The target is Immunity protein 51 from Bacteroidota.

Target sequence: MYKYYFRPGYQSGNLLIEVFDGAENETFVSDFVHALGEINPKMTDVLDLWMNDEVLLTYDSEIGPFTISKDIWGFAFITAENNQEGLGKINSVLEKSEFFEKVEVDFENYK

Starting binder: SERRRRRRIRRRFEELLEALQFILDRTGNPRYRRRLRRLIKRARILKSILDASGVDEEVVEVPLEELAKRVAELVEEIEDD

Computed backbone of the complex, before any changes:
């Protein structure tokens, strides 16, 4: 249903999750947070980045903090700058979900 | 209660979206129409997070008030033009 990459940011040392298909649906945030139920995510803030046409949703969880970025063009990104181990655990949880499909990528394409 | 607060915030988003659509339907200037459509998209994103578990309605209320202010400013701009 939702399709994502687990990949580096361009010219970055940090990994991210890019949801490239299905994130425009109004159900996306609810479905994503539901899929992460085992880590008990709690939303701590909503940051309206008006100039970037995006909204940042910040979360605490049992595996540490992460951020969901949603833009008005239908993409979503999950980042965890100071919690890369936690991001890897999020990817592992998504791999078990029947509603999320990981599409493999070559990390060399993002140098 | 949290349920009553959530219903109130959702209703405010719905009212804002209705107002934006009403203005969009009556506005011909393409620059204003583009700005109205961006505001509509942003409002829909913000409204959609109310359905997620673990949401704190207070943190959604701040961007709602900011959005309402930006809508009011755009309306004044259109009316003055």
């Amino acid at each position: 249903m939702y399709k994502y990459y687990f990949r580096p940011g361009y010219q970055s040392g940090n990994l991210l999750i890019e949801v490239f298909d299905g994130a425009e649906n109004e159900t996306f945030v609810s479905d994503f947070v539901h899929a992460l139920g085992e880590i008990n995510p709690k939303m701590t803030d909503v940051l309206d980045l008006w100039m970037n046409d995006e909204v940042l949703l910040t979360y605490d969880s049992e595996i540490g903090p992460f951020t969901i970025s949603k833009d008005i063009w239908g993409f979503a990104f999950i980042t965890a700058e100071n919690n890369q181990e936690g991001l890897g655990k999020i990817n592992s949880v998504l791999e078990k979900s029947e509603f999320f499909e990981k599409v493999e990528v070559d990390f060399e394409n993002y140098k | 209660s949290e349920r009553r607060r959530r219903r109130r915030i959702r209703r405010r988003f719905e009212e804002l979206l209705e107002a934006l659509q009403f203005i969009l339907d009556r506005t011909g200037n393409p620059r204003y129409r583009r700005r109205l459509r961006r505001l509509i998209k942003r409002a829909r994103i913000l409204k959609s997070i109310l359905d997620a578990s673990g949401v704190d309605e207070e943190v959604v209320e701040v961007p709602l008030e900011e959005l309402a202010k930006r809508v009011a400013e755009l309306v004044e701009e259109i009316e003055d033009d």

All structures and effects on binding described here are computed, and none has been tested experimentally.

## Mutant 1

What does Lys41Met + Ser53Phe do to the starting binder?

It is predicted to be damaging, so the start remains the working design. Lys41 in helix 2 originally rests on target Ile72, and loop residue Ser53 grazes target Val33. The mutant cannot be placed reliably, leaving the cause unclear.

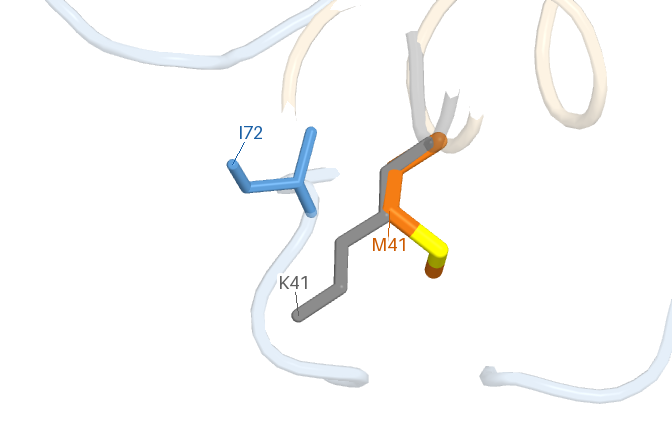
Lys41Met beside target Ile72, with the old side chain gray, the new one orange and the target blue. Dashes in these pictures mark polar contacts in a single prediction; only those that persist from model to model count as bonds in the text.

## Mutant 2

How does Arg44Glu + Asp51Glu fare in helix 2?

It is inferior by the score. Arg44 brushes target Glu26 and Asp51 makes a backbone hydrogen bond with target Ser30, whereas neither glutamate holds a steady contact. Negative charge near Glu26 may be unwelcome.

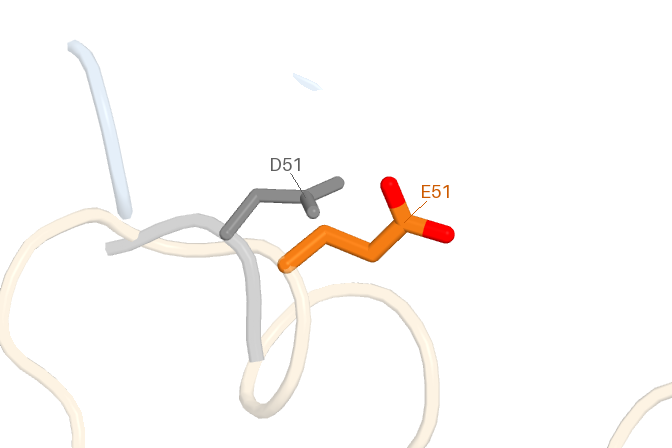
Asp51Glu, with no target residue near enough to draw.

## Mutant 3

What follows from Arg38Met + Asp51Leu + Pro63Leu?

The modelled interface deteriorates sharply, and no dependable placement emerges. Methionine cannot reproduce Arg38's salt bridge to target Asp53, but the other replacements alter residues meeting target Ser30 and Val46, so the blame may be shared.

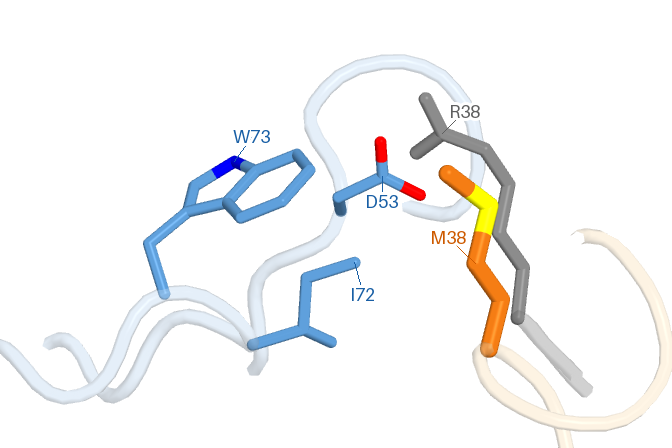
Arg38Met with target Asp53, Ile72 and Trp73.

## Mutant 4

What is the effect of Arg44Gln + Arg70Lys?

The pair is computed to be unfavorable. Lys70 in helix 3 lies against target Trp50 as the arginine does, while Gln44 gives up a faint contact with target Glu26. Losing positive charge near that carboxylate may contribute.

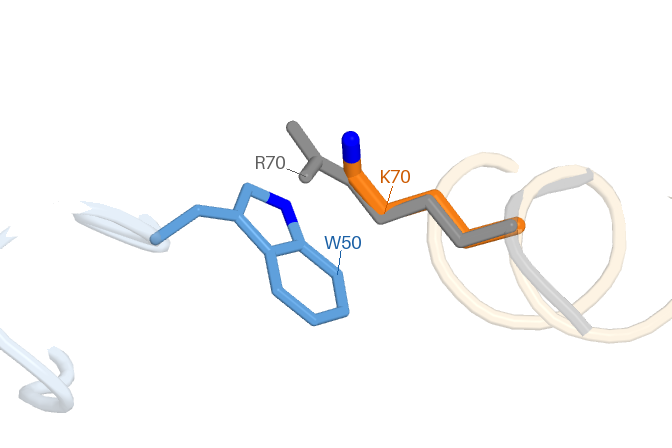
Arg70Lys beside target Trp50.

## Mutant 5

What happens with Arg38His + Arg42Phe + Arg70Asn?

This is predicted to destabilize the complex greatly. In the working design, Arg38 pairs with target Asp53, Arg42 with target Asp48 and Asp53, and Arg70 touches target Trp50. The mutant's placement is uncertain, but removing three positive charges around this acidic patch is plausibly costly.

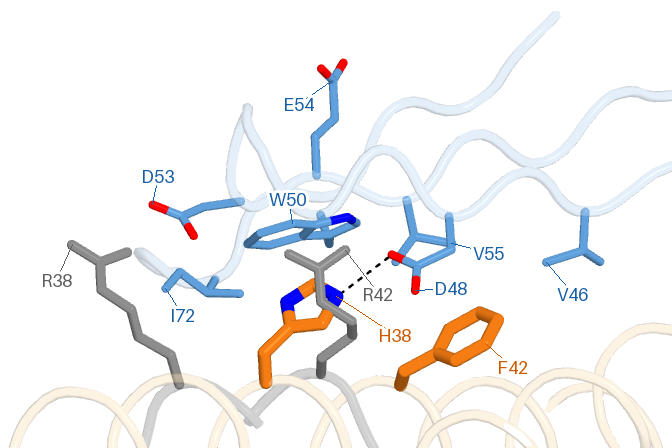
Arg42Phe and Arg38His near target Asp48, Trp50, Asp53 and Ile72.

## Mutant 6

How does Arg42Val + Arg70Met compare?

It is inferior by the score, and the starting binder stays. Both new side chains touch target Trp50, but valine cannot form Arg42's salt bridges or its hydrogen bond to the Trp50 backbone. Nonpolar contact alone seems insufficient here.

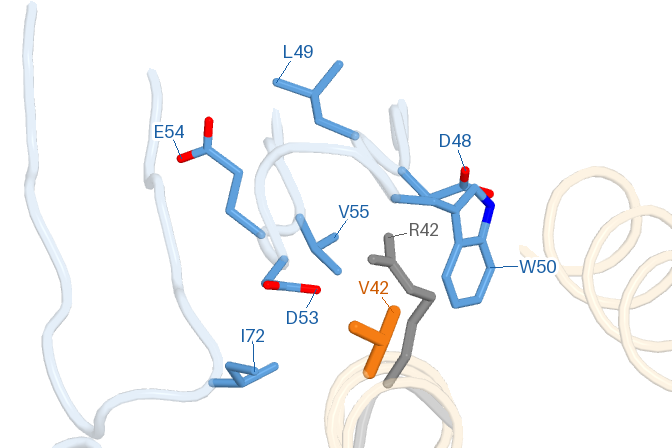
Arg42Val with target Asp48, Trp50 and Asp53.

## Mutant 7

What comes of Val59Leu + Arg70Glu in helix 3?

The modelled interface improves, and this becomes the working design. Val59 meets only target Asp45, while the longer leucine spans Met43, Thr44 and Asp45 on that strand. This broader packing may outweigh the losses: Glu70 scarcely reaches target Trp50, binder Leu39 leaves it, and binder Arg42 loses its bridge to target Asp53.

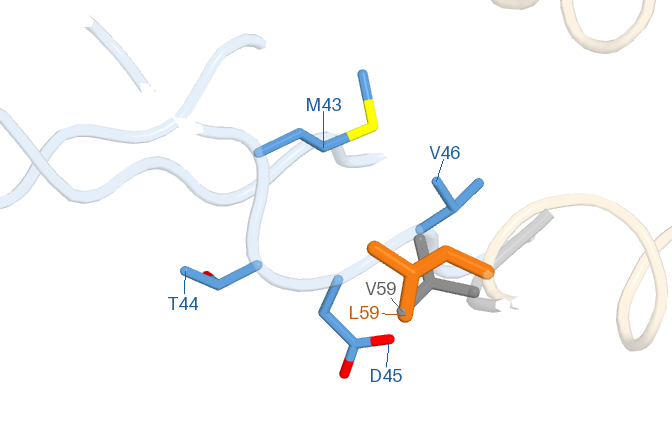
Val59Leu along target Met43, Thr44, Asp45 and Val46.

## Mutant 8

Where does Ile49Leu + Leu67Ala lead?

It is predicted to be damaging and is dropped. In helix 2, residue 49 keeps target Leu57 but trades Met43 for Val29 and Val46. In helix 3, Ala67 loses a marginal contact with target Asp48. These shifts offer no clear explanation.

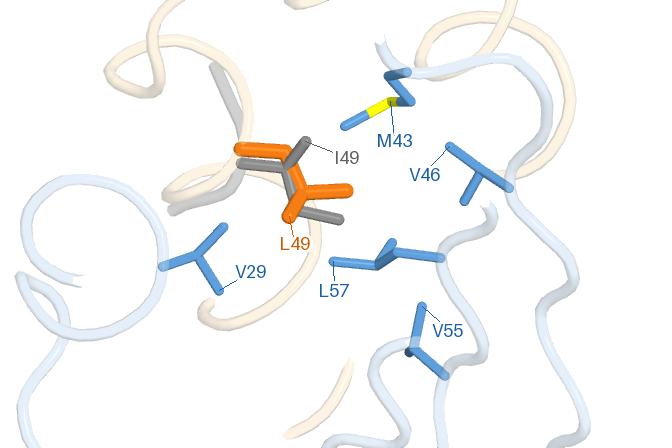
Ile49Leu among target Val29, Met43, Val46 and Leu57.

## Mutant 9

What does Arg38His + Ser48Met do?

It is computed to be unfavorable. His38 retains target Ile72 without the salt bridge to Asp53. Met48 in helix 2 extends beyond target Glu26 to Phe28, Val29 and Lys70, but binder Asp51 loses its backbone hydrogen bond with target Ser30. The added packing apparently fails to offset the polar losses.

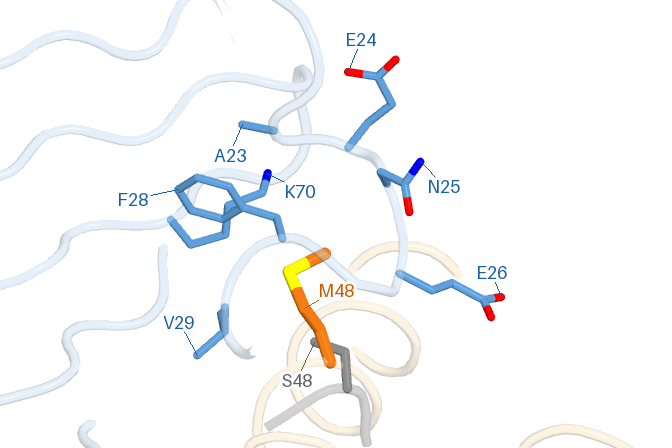
Ser48Met near target Glu26, Phe28, Val29 and Lys70.

## Mutant 10

How does the binder respond to Asp51Met + Leu59Lys?

Its modelled interface deteriorates. Met51 keeps the backbone hydrogen bond and adds target Glu26 and Thr27. Lys59, however, shifts from target Met43 toward Val46, which binder Pro63 no longer touches. A charged side chain may suit this strand less well than leucine.

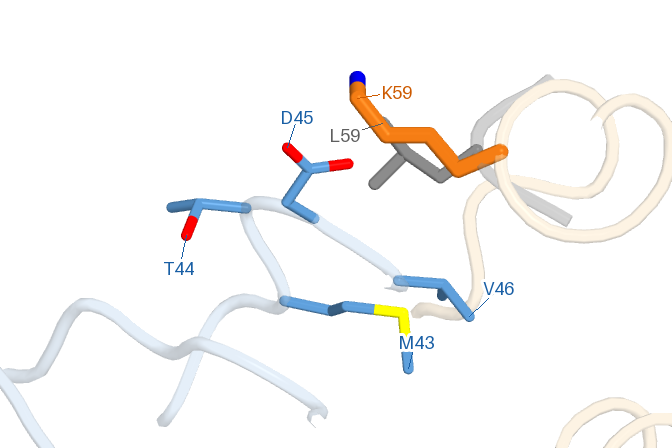
Leu59Lys beside target Met43, Thr44, Asp45 and Val46.

## Mutant 11

What about Arg38Tyr + Arg44Lys + Ser48His?

The mutant is far inferior by the score. Tyrosine cannot supply the salt bridge to target Asp53, and histidine puts a ring where the small Ser48 meets target Glu26. Either could matter, but there is no trustworthy model of the new contacts.

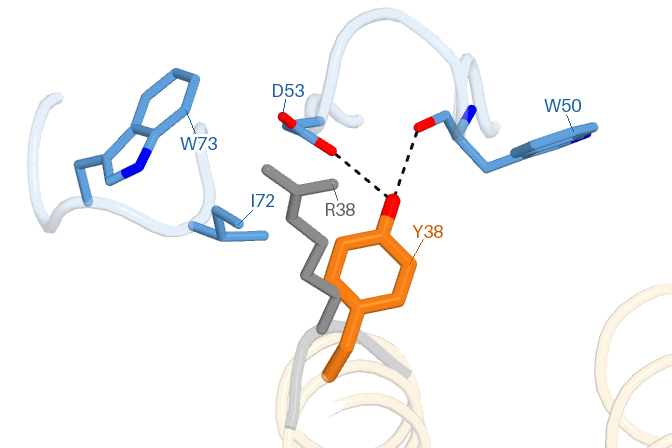
Arg38Tyr with target Trp50, Asp53, Ile72 and Trp73.

## Mutant 12

What results from Arg38Ser + Arg42Leu + Leu67Trp?

Together they are predicted to destabilize the complex. Leu42 spreads over target Trp50, Asp53, Glu54 and Ile72, while Ser38 and Trp67 hardly reach the target. The arginines' salt bridges to target Asp53 and Asp48 disappear, a likely cost, as does the hydrogen bond with target Ser30.

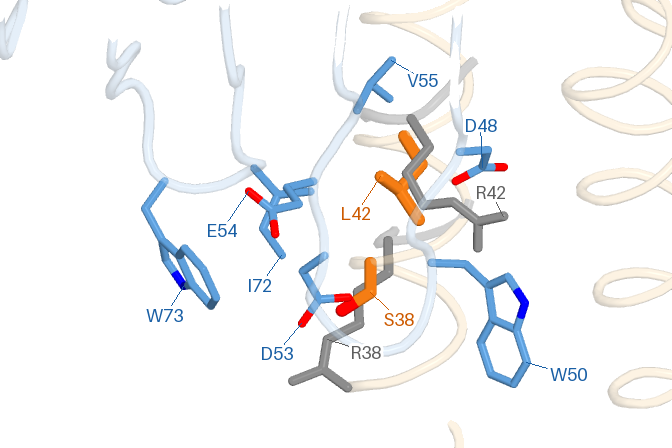
Arg42Leu and Arg38Ser near target Asp48, Trp50, Asp53 and Ile72.

## Mutant 13

How does Arg42Met + Leu46Met turn out in helix 2?

It is computed to be unfavorable. Met46 meets target Val55 just as leucine does. Met42 touches more of the target than arginine but forfeits the bridge to target Asp48, which now has binder Glu66 nearby. Charge pairing again seems more valuable than extra packing.

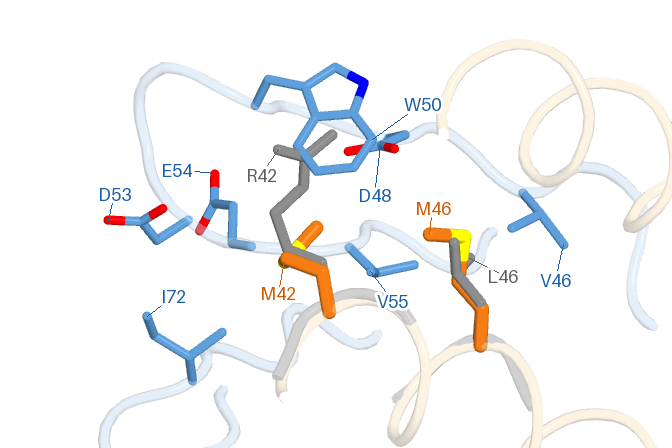
Arg42Met and Leu46Met with target Asp48, Trp50 and Val55.

## Mutant 14

What is the outcome of Arg38Ala + Arg42Trp?

It is predicted to be severely damaging, so mutant 7 remains the working design. No reliable arrangement is found. Neither replacement can form a salt bridge with target Asp48 or Asp53, and the bulky tryptophan may also be hard to accommodate.

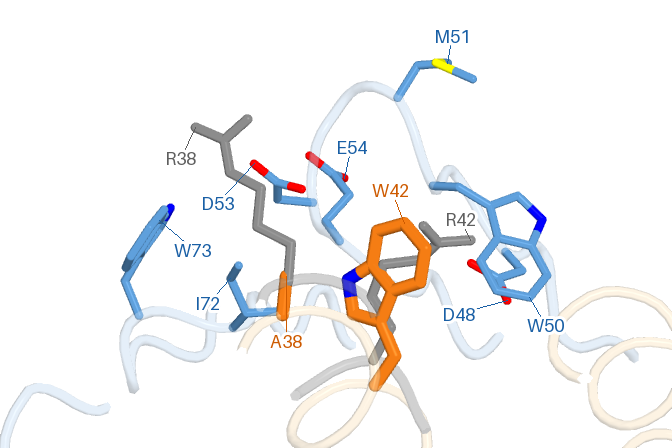
Arg42Trp and Arg38Ala near target Asp48, Trp50, Asp53 and Ile72.

## Mutant 15

How does Ile49Thr + Ser53Pro fare?

It is predicted to be advantageous, and both replacements are carried forward. The smaller Thr49 keeps target Leu57 but releases Met43, which now meets binder Val60 and forms a backbone hydrogen bond with binder Gly54. Pro53 sits against target Val33 and His34, where serine only grazes Val33. Its rigid ring may also steady the loop, though neither replacement is tested alone.

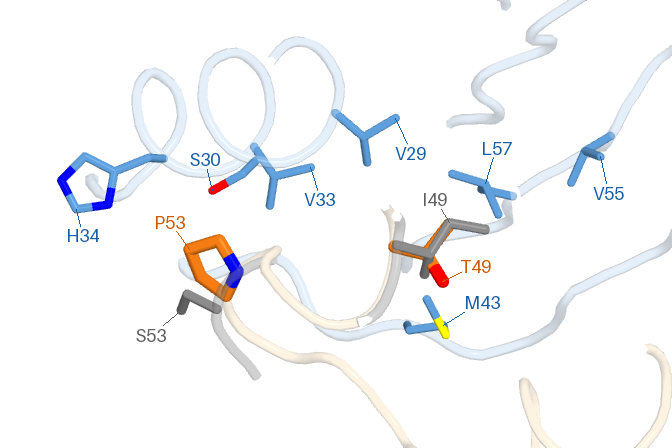
Ile49Thr and Ser53Pro with target Val33, His34, Met43 and Leu57.

## Mutant 16

What follows from Arg38His + Lys47Arg + Asp56Asn?

The mutant is superior by the score and becomes the working design. His38 keeps target Ile72 and replaces the Asp53 salt bridge with a hydrogen bond. Arg47 in helix 2 pairs with target Glu26, whereas lysine has no steady partner, and loop residue Asn56 settles more fully against target Met43. Since Arg38His also appears in two discarded mutants, the gain may come from its companions.

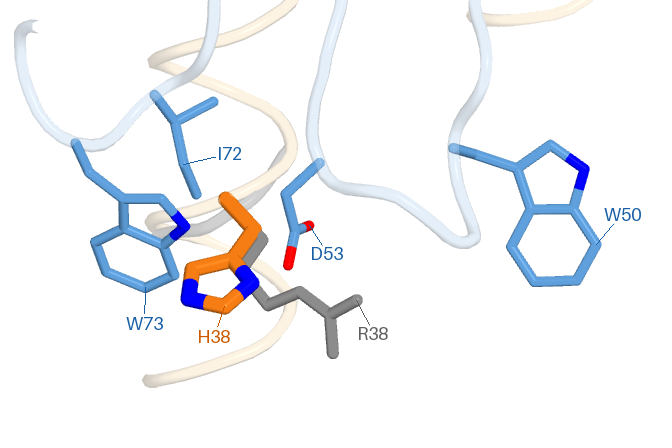
Arg38His beside target Trp50, Asp53, Ile72 and Trp73.

## Mutant 17

What happens with Arg44Lys + Glu70Arg?

The modelled interface deteriorates, and the pair is dropped. Lys44 preserves the salt bridge that Arg44 now makes with target Glu26. Arg70 regains target Trp50 and removes a like charge near target Asp48. Binder His38 loses its hydrogen bond to target Asp53, but binder Arg42 gains a bridge there, so the contacts do not readily explain the result.

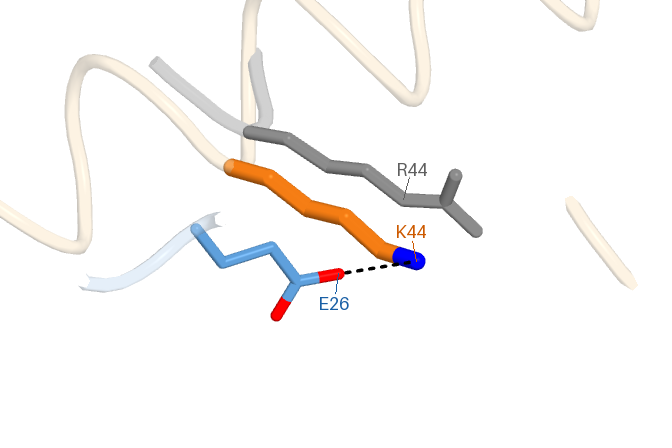
Arg44Lys beside target Glu26.

## Mutant 18

What does His38Arg + Arg44Lys + Pro63Val do?

It is predicted to be tolerated, with essentially no change, so the working design stays. Arg38 restores the salt bridge to target Asp53 and adds Trp73, Lys44 still pairs with target Glu26, and Val63 in helix 3 covers target Val46 as proline does. Each appears to fill much the same role as before.

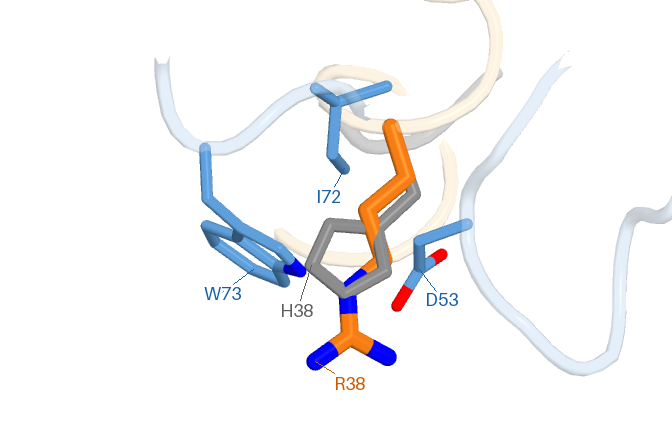
His38Arg with target Asp53, Ile72 and Trp73.

## The resulting binder

Which design comes out best?

Mutant 16 does, and it is far superior to the start by the score. Its interface is confidently predicted, and it carries Arg38His + Lys47Arg + Ile49Thr + Ser53Pro + Asp56Asn + Val59Leu + Arg70Glu.

Final sequence: SERRRRRRIRRRFEELLEALQFILDRTGNPRYRRRLRHLIKRARILRSTLDAPGVNEELVEVPLEELAKEVAELVEEIEDD

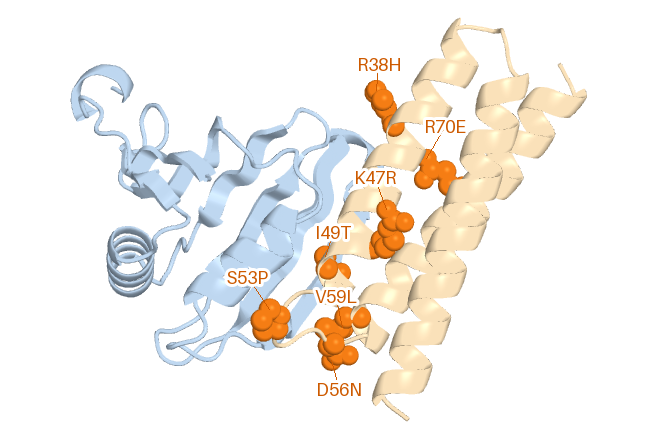
The final complex, with the target pale blue, the binder pale orange and side chains that differ from the start as orange spheres.

What does this target want from a binder?

The predictions favor charged or polar partners on helix 2 for the target's acidic residues: arginine at 42 for Asp48, arginine at 47 and arginine or perhaps lysine at 44 for Glu26, and arginine or a hydrogen-bonding histidine at 38 for Asp53.

They also favor close, largely nonpolar packing alongside those pairs. Binder Ile45, Leu46 and Thr49 cover target Ile72, Val55 and Leu57, and binder Pro53 meets target Val33 and His34. Binder Val55, Asn56, Leu59 and Val60 surround target Met43, whose backbone bonds to binder Gly54.

They disfavor hydrophobic replacements at binder position 42, loss of positive charge at 44, bulky residues at 48, replacement of Asp51 and lysine at 59. Every mutant combines replacements, so these preferences are inferences, but added packing repeatedly fails to compensate in the models for lost salt bridges.